# A helical minibinder on the strands and loops of a DUF4252 protein

The surface we are looking at belongs to a DUF4252 domain-containing protein from Bacteroidota. It is a stretch of beta strands bearing aromatic and aliphatic side chains, with glutamates alongside and an acidic loop nearby. A 63-residue minibinder covers it, mostly with its fourth helix. Every structure and outcome here is a computed prediction, and none comes from an experiment.

The target sequence: MKIHTRLLFFLMTTSSFALAQKTDNRVADNLKALSFKYEIQSEDGTFKFTVPIGKRTQTVFIESTISSYDKLEMREIYSIVHQSPHIPDQSRLVKLLMDNAQKKIGAWEIVYEGSEYFIIFTAKVPANADASDMKSAIDIVAASSDGMEQQLFATDEW

The starting binder: VSEKTQLYIDALRAAGKKETAEEVRRLDESGASDEEIYRVVAEAFKDDFPVLRYVRKVLRMGQ

Modelled complex:
Amino acid sequence: MKIHTRLLFFLMTTSSFALAQKTDNRVADNLKALSFKYEIQSEDGTFKFTVPIGKRTQTVFIESTISSYDKLEMREIYSIVHQSPHIPDQSRLVKLLMDNAQKKIGAWEIVYEGSEYFIIFTAKVPANADASDMKSAIDIVAASSDGMEQQLFATDEW
Amino acid sequence: VSEKTQLYIDALRAAGKKETAEEVRRLDESGASDEEIYRVVAEAFKDDFPVLRYVRKVLRMGQ
């Protein structure tokens, strides 16, 4: 009797304690439905995966963290095109800004972090975007990033 | 420890940076500014942009 009433407890101590930010299962469910194989960054809960584009691939990130403004809850999907300790030259900056005017979803950003400048394409979708809408945003992020990387830097590092 | 600082500590520990996590806790307890604490955290993640992006958002909480 006493043995049968003991709760079966165990030290399943591994995975959950390693994550600093709770993973948003809505993203996981969408990526699984889309057949993307992904990793989760333990520090921030960000999803990381690759999108094939012809012979190349583009790395895409989707945040678990939600950006809120009033009642609007938005999810950021992004890719990194370039990283340098040097600010991009004016002609590249103008091309990025002109390309922003043509994008229906998302925009180019330049961010200075860790003593480096990053060129990033970020799309924002509703936090509860379904798999179809998320796929559209993933495709725009991957294609825009790959195209600009080739145009400006001729690399496939991201 | 403030909410911001706890998020930094959690990220540092998830990355295995336990000594830095303790340094950040001590800085917060001693009254260091948000910017001073942020610089320590950002340096620890300087080679990992996705984490830097997250850490920057933590700095902006409540602004």
């Amino acid at each position: 009797m006493k043995i049968h009433t003991r709760l079966l407890f165990f030290l399943m101590t591994t995975s959950s304690f390693a994550l600093a930010q709770k993973t948003d299962n809505r993203v996981a469910d969408n990526l699984k439905a889309l057949s993307f194989k992904y990793e989760i960054q333990s520090e921030d809960g960000t999803f990381k995966f690759t999108v094939p584009i012809g012979k190349r691939t583009q790395t895409v990130f989707i945040e678990s963290t939600i950006s809120s403004y009033d009642k609007l809850e938005m999810r950021e999907i992004y890719s990194i095109v370039h990283q340098s300790p040097h600010i991009p030259d004016q002609s590249r900056l103008v091309k990025l800004l002109m390309d922003n005017a043509q994008k229906k979803i998302g925009a180019w950003e330049i961010v200075y972090e860790g003593s480096e400048y990053f060129i990033i394409f970020t799309a924002k979708v509703p936090a509860n975007a379904d798999a179809s809408d998320m796929k559209s945003a993933i495709d725009i992020v991957a294609a825009s990033s790959d195209g600009m990387e080739q145009q400006l830097f001729a690399t496939d590092e991201w | 420890v403030s909410e911001k600082t706890q998020l930094y500590i959690d990220a540092l520990r998830a990355a295995g940076k336990k000594e830095t996590a303790e340094e950040v806790r001590r800085l917060d307890e001693s009254g260091a500014s948000d910017e001073e604490i942020y610089r320590v955290v950002a340096e620890a993640f300087k080679d990992d942009f996705p984490v830097l992006r997250y850490v920057r958002k933590v700095l902006r909480m409540g602004q």

Each variant adds a few mutations to the best design so far and is compared with it. Mutations always refer to the binder.

## The hydrophobic patch and the glutamates beside it

We begin with T20I and F49Y. Binder T20 has no steady contact with the target, while F49 lies against target Y78, I80, V111, F118 and I120. This variant is expected to be a stronger binder, and we carry both mutations forward.

I20 still makes no steady contact. Y49 keeps the patch apart from V111, and binder K57 gains a hydrogen bond to target S67. Tyrosine may suit a hydrophobic patch with a polar rim, but isoleucine could also help by favoring the second helix.

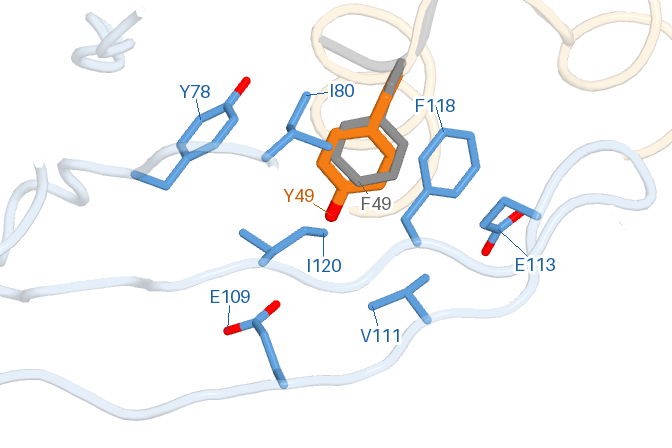
F49Y among target Y78, I80, V111, F118 and I120, with the old side chain in gray, the new one in orange and target residues in blue. The close-ups each come from a single predicted structure, whose polar contacts are dashed; the description keeps to bonds found in a majority of the models.

Now take A11Y, A15R and R53D. Both alanines touch target E43. Binder R53 forms salt bridges with target E63, E76 and E109, rests against Y78 and hydrogen-bonds to T122. The prediction is a much weaker binder, with no reliable placement on the target. Aspartate would bring negative charge into a cluster of glutamates, a likely cause, though both alanine sites also grow considerably.

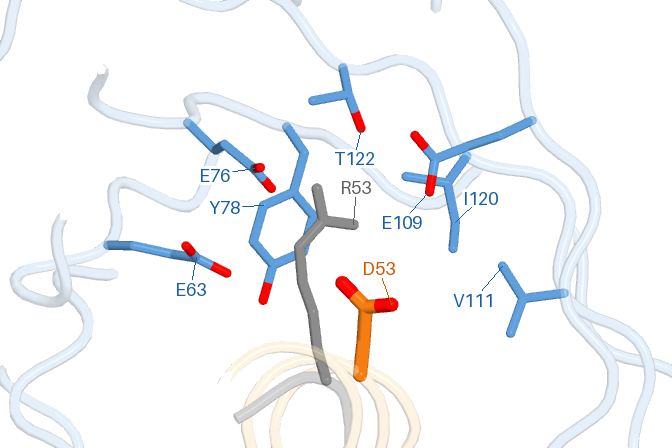
R53D laid onto the earlier design's pose, with target E63, E76, Y78, E109 and T122.

Next come V51I, Y54R and K57E. Binder V51 touches target E43, Y54 touches D44, and K57 pairs with E63 and E76 while hydrogen-bonding to S67. We expect a far weaker binder from this set. Its position on the target is uncertain, but K57E plausibly turns attraction to the glutamates into repulsion.

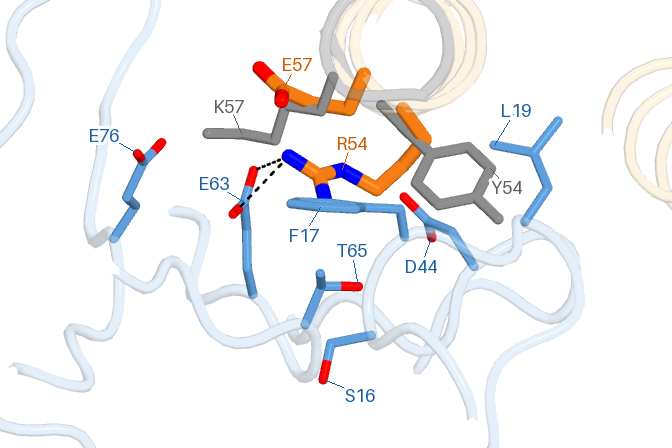
Y54R and K57E, with target residues including D44, E63, T65 and E76.

What about A11V, Y49R and K57E? Binder A11 sits against target E43, Y49 covers the hydrophobic patch, and K57 reaches E63, E76 and S67. This too is expected to be a much weaker binder, and no convincing complex emerges. Besides the repeated charge reversal, arginine would put a charge where an aromatic ring meets nonpolar side chains.

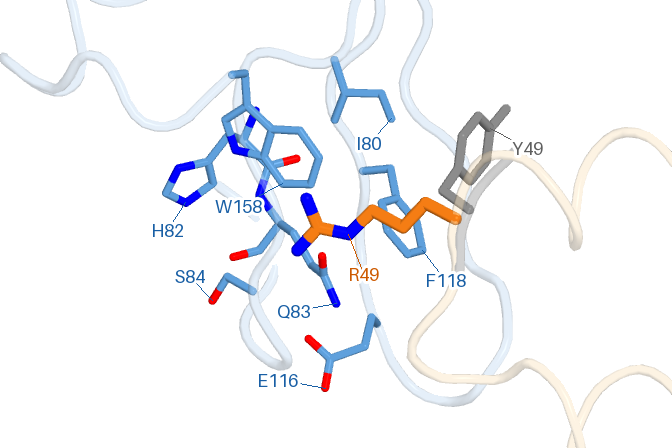
Y49R laid onto the earlier design's pose, with target residues including I80, E116 and F118.

Consider A11L, K46L and R53H. Binder A11 touches target E43, K46 touches G114, and R53 holds its network around E63, E76 and E109. The variant comes out as a much weaker predicted binder.

L11 keeps E43, and L46 meets target G114, E116 and F118, with a backbone hydrogen bond to Q83. Binder Y38 and R56 also add packing against target E113. H53 hydrogen-bonds to target E63 and E76 and touches Y78, but the salt bridges and the T122 bond are gone. Histidine is shorter and mostly neutral, so it probably cannot replace arginine, even with extra packing elsewhere.

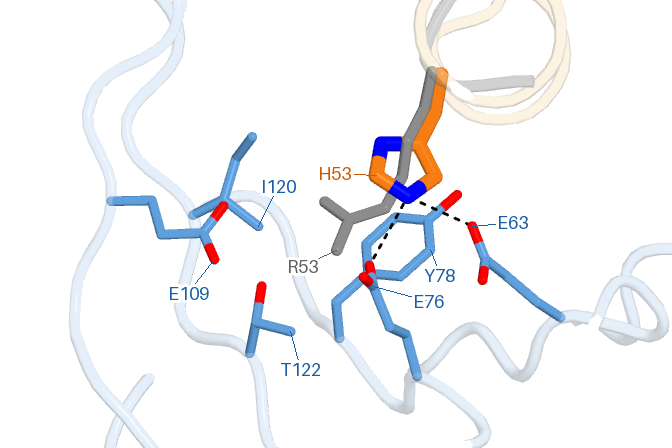
R53H, with target E63, E76, Y78, E109, I120 and T122.

## The acidic loop and its surroundings

We turn to L7I, A14S and K46Y. Binder L7 only grazes target K22, and K46 touches G114. A14 nestles against target S42 and E43, with a backbone hydrogen bond to S42. Together these are expected to give a far weaker binder, whose docking is unresolved. The old contacts offer no clear explanation, although isoleucine and serine both favor a helix less than the residues they replace.

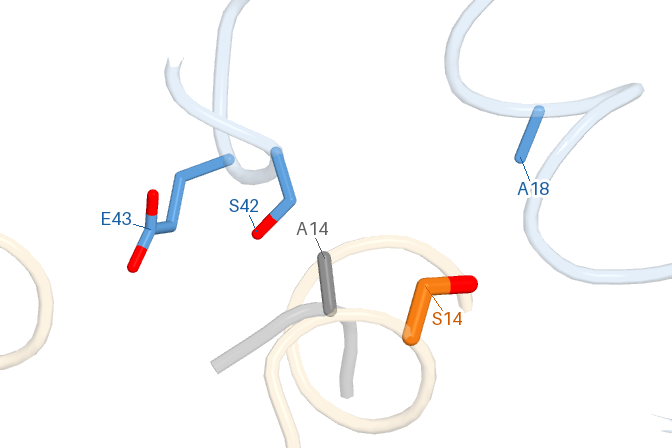
A14S laid onto the earlier design's pose, with target A18, S42 and E43.

Now try A11R, D48T and Y54H. Binder A11 touches target E43, D48 holds a like charge close to that glutamate, and Y54 lies against D44. A much weaker binder is predicted, without a dependable pose. The charge changes look suitable for an acidic loop, so the trouble may be arginine's bulk, the altered binder loop or the loss of the tyrosine.

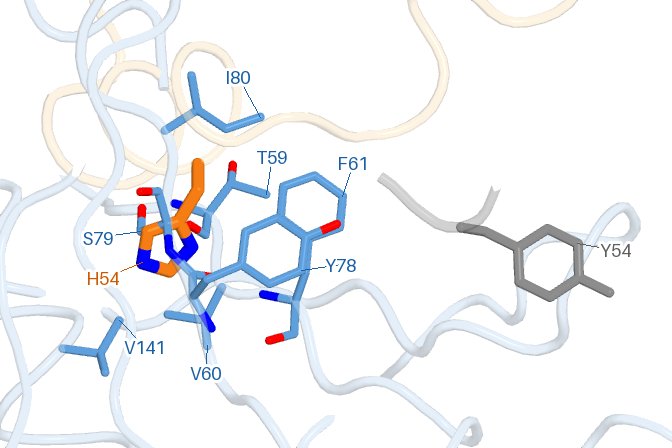
Y54H laid onto the earlier design's pose, with target residues including F61, Y78 and I80.

Another variant combines D10N, A11K and Y49F. Binder D10 brushes target K22, A11 touches E43, and Y49 covers the patch. It is expected to be a far weaker binder.

N10 has no steady contact, and F49 touches the same residues as the tyrosine did. K11 forms salt bridges with target E43 and D44, but binder A15 and V51 lose touch with E43, and D48 is no longer close to it. Perhaps the lysine disturbs the fit around this loop. New salt bridges alone do not ensure a better prediction.

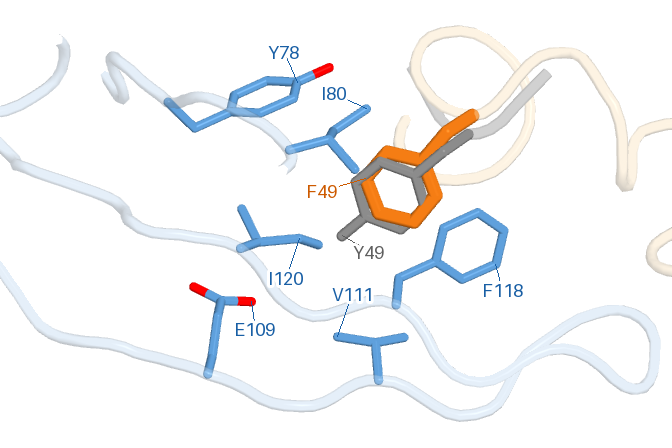
Y49F, with target Y78, I80, V111, F118 and I120.

Then we have A42K, D48N and L59A. Binder A42 and L59 have no steady target contacts, and D48 sits near the negative charge of target E43. Here we expect a stronger binder, and this becomes the best design so far.

N48 lightly touches target Q41 and E43, K42 just reaches E113, and A59 stays out of contact. Binder Y49 gains contact with target E113, while the hydrogen bonds from binder Y38 to E113 and binder K57 to S67 disappear. Removing an acid and adding a lysine probably suits this negative surface, though we cannot separate the mutations.

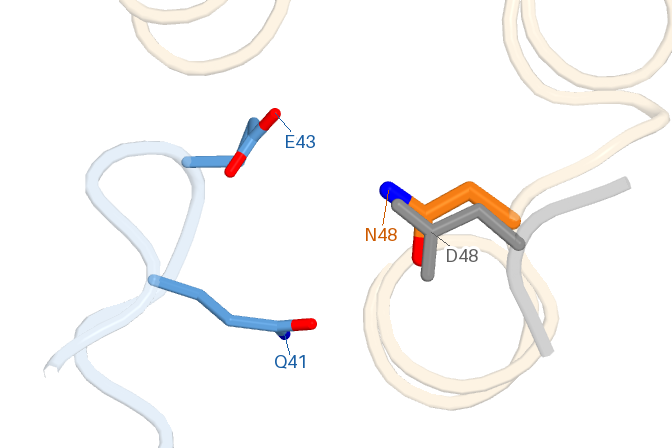
D48N, with target Q41 and E43.

## Along the fourth helix

Take A11I, L52I and Y54A, at positions that touch target E43, E113 and D44 respectively. The expectation is a much weaker binder.

Each new side chain keeps its partner, and binder K42 gains a salt bridge with target E113. However, binder A14 loses its packing against target S42, F45 against E43, and Y49 against Y78. These scattered losses suggest that the changed side-chain shapes shift how the binder sits.

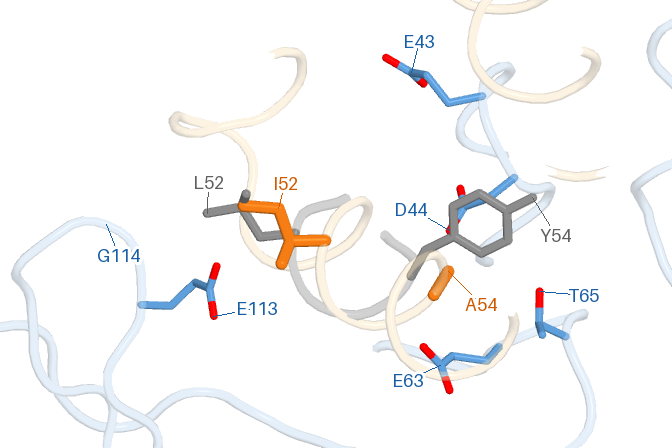
Y54A and L52I, with target E43, D44, E63, T65, E113 and G114.

Next are P50L, V51F and R56E. Binder P50 rests against target F61, V51 touches E43, and R56 forms a salt bridge with E113. This combination is expected to make a far weaker binder, and it finds no well-defined position. Glutamate could repel target E113, and the larger residues at 50 and 51 may crowd the interface.

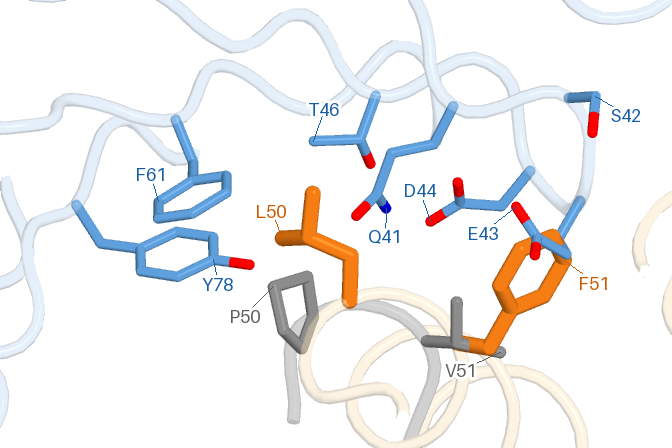
P50L and V51F laid onto the earlier design's pose, with target residues including Q41, E43, D44 and F61.

Now Y38W, Y49E and P50Q. Binder Y38 skims target E113, Y49 spans the patch from Y78 to V111 and E113, and P50 meets F61. Again the forecast is a much weaker binder, with its placement in doubt. Glutamate at 49 would trade a ring for a charge against nonpolar residues and next to another acid, which is probably costly.

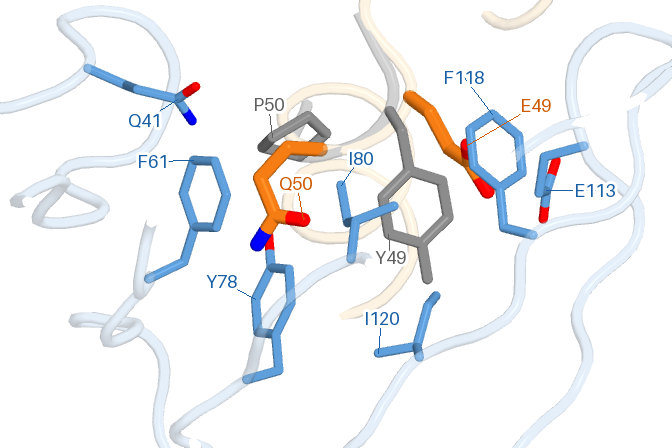
Y49E and P50Q laid onto the earlier design's pose, with target residues including F61, Y78, I80, E113 and F118.

## The first helix and the contacts across the strands

We move to L7K, R13E and A15P. Binder L7 and R13 make no steady target contact, while A15, in the loop after the first helix, touches target E43. The result is expected to be a stronger binder, so all three mutations join the best design so far.

K7 and E13 remain out of steady contact, and P15 keeps E43. Binder D10 gains a backbone hydrogen bond to target K22, and V51 now also touches Q41. Proline may stiffen the loop in a useful shape, or the other changes may help the first helix settle.

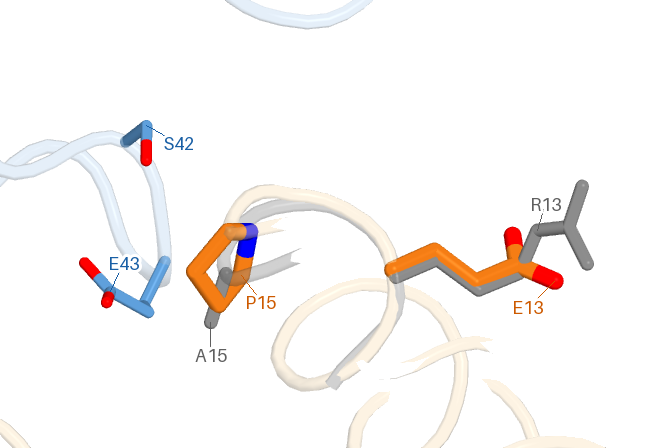
A15P and R13E, with target S42 and E43.

What happens with A11K and P50Q? Binder A11 lies against target E43, and P50 against F61. We expect a far weaker binder, and the complex is poorly defined. Both mutations have appeared in other unfavorable combinations, and each puts a long polar side chain where a compact one may fit better.

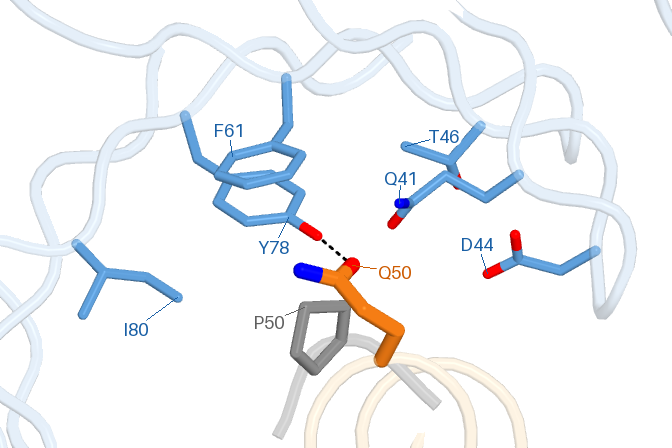
P50Q, with target Q41, D44, T46, F61, Y78 and I80.

Histidines arrive with Y38H, R53H and R56H. Binder Y38 and R56 now only graze target E113, whereas R53 retains its salt bridges to E63, E76 and E109. This variant is expected to be a much weaker binder, with no trustworthy pose. R53 has the most to lose, making it the likeliest cause, as in the earlier R53H variant.

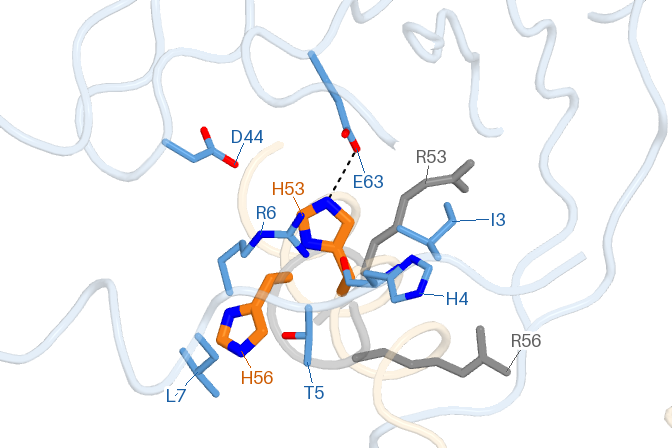
R53H and R56H, with target residues including R6, L7, D44 and E63.

Consider A11I with Y49F. Binder A11 touches target E43, and Y49 contacts Y78, I80, V111, E113, F118 and I120. The pair gives a far weaker predicted binder.

I11 keeps E43, and binder Y54 gains target T65, while F49 keeps everything except Y78. The hydroxyl may help seat the ring, but phenylalanine does reach Y78 in the starting design and the earlier Y49F variant, so A11I could share the blame.

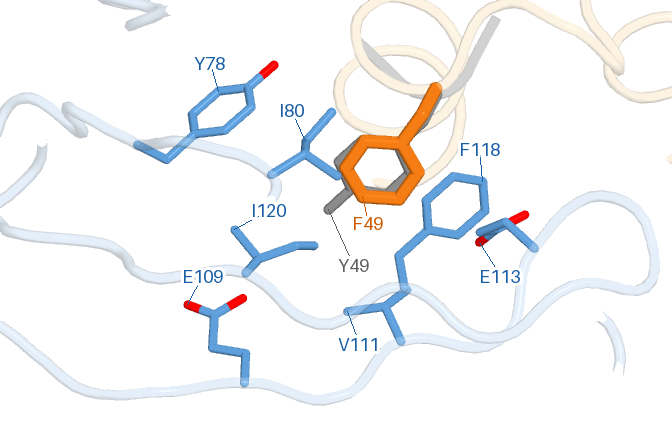
Y49F, with target Y78, I80, V111, E113, F118 and I120.

Now we try P15L, F45W and P50I. Binder P15 and F45 both touch target E43, and P50 touches F61. A much weaker binder is expected, and its docking cannot be pinned down. All three side chains grow and two prolines go, so crowding and a looser backbone are both plausible.

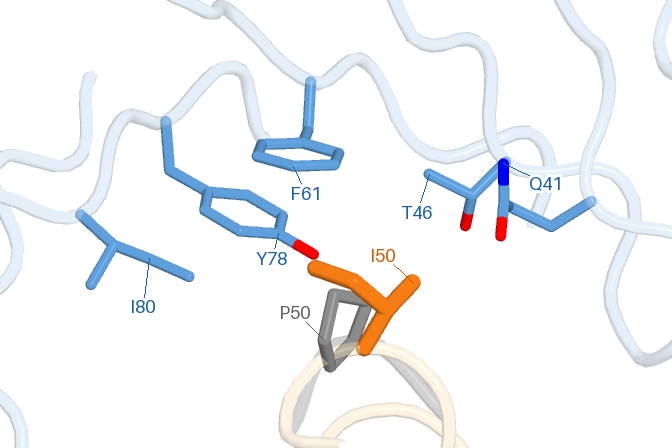
P50I, with target Q41, T46, F61, Y78 and I80.

Here are Y49F, V51I and Y54A. Binder Y49 covers the patch, V51 touches target Q41 and E43, and Y54 touches D44. The prediction is for a far weaker binder.

I51 and A54 keep their partners, and F49 again misses target Y78. Position 11 is unchanged here, which adds some support for tyrosine at 49, although alanine at 54 also offers much less surface than the ring it replaces.

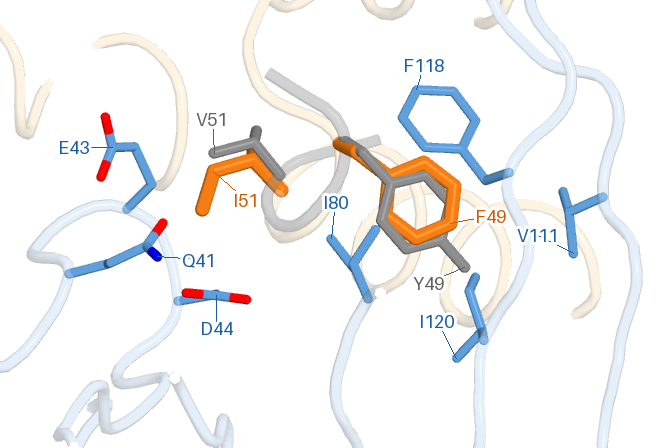
Y49F and V51I, with target Q41, E43, D44, I80, V111, F118 and I120.

Take D10E and Y49L. Binder D10 has a backbone hydrogen bond to target K22, and Y49 spans the patch. This variant is expected to be a much weaker binder.

E10 keeps the bond and adds contact with target A18. L49 loses target Y78 and V111, and binder V51 loses Q41. Leucine is hydrophobic, but it seems to cover too little of this broad patch.

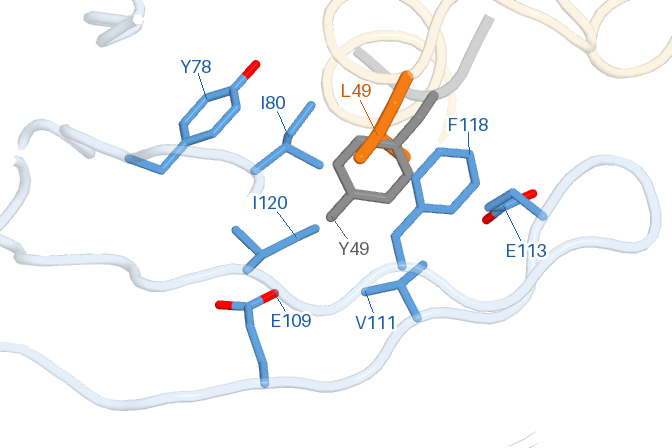
Y49L, with target Y78, I80, V111, E113, F118 and I120.

## What this surface wants

The best design overall carries L7K, R13E, A15P, T20I, A42K, D48N, F49Y and L59A. It is expected to be a much stronger binder than the starting design, and its modelled interface is confident.

Its sequence: VSEKTQKYIDALEAPGKKEIAEEVRRLDESGASDEEIYRVVKEAFKDNYPVLRYVRKVARMGQ

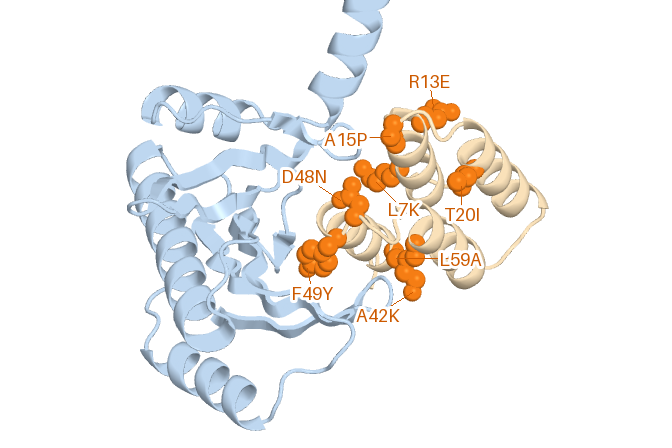
The whole final complex, with the target in pale blue, the binder in pale orange and the side chains that differ from the start as orange spheres.

Since every variant changes several residues, our lessons are inferences. The predictions favor an aromatic ring at binder position 49, preferably tyrosine, over target Y78, I80, V111, F118 and I120. They favor arginine at 53 for target E63, E76, E109 and T122, and lysine at 57 for E63 and E76. Around these, they favor proline at 50 against target F61, valine at 51 by Q41 and E43, leucine at 52 by E113, and tyrosine at 54 by D44.

At the target's S42 and E43, the favored binder residues are compact A11, A14 and P15, together with F45 and a neutral asparagine at 48. The changes to avoid, by these predictions, are acids facing the target's glutamates, histidine at 53, a charged or aliphatic residue at 49, and anything larger at 11 or 50.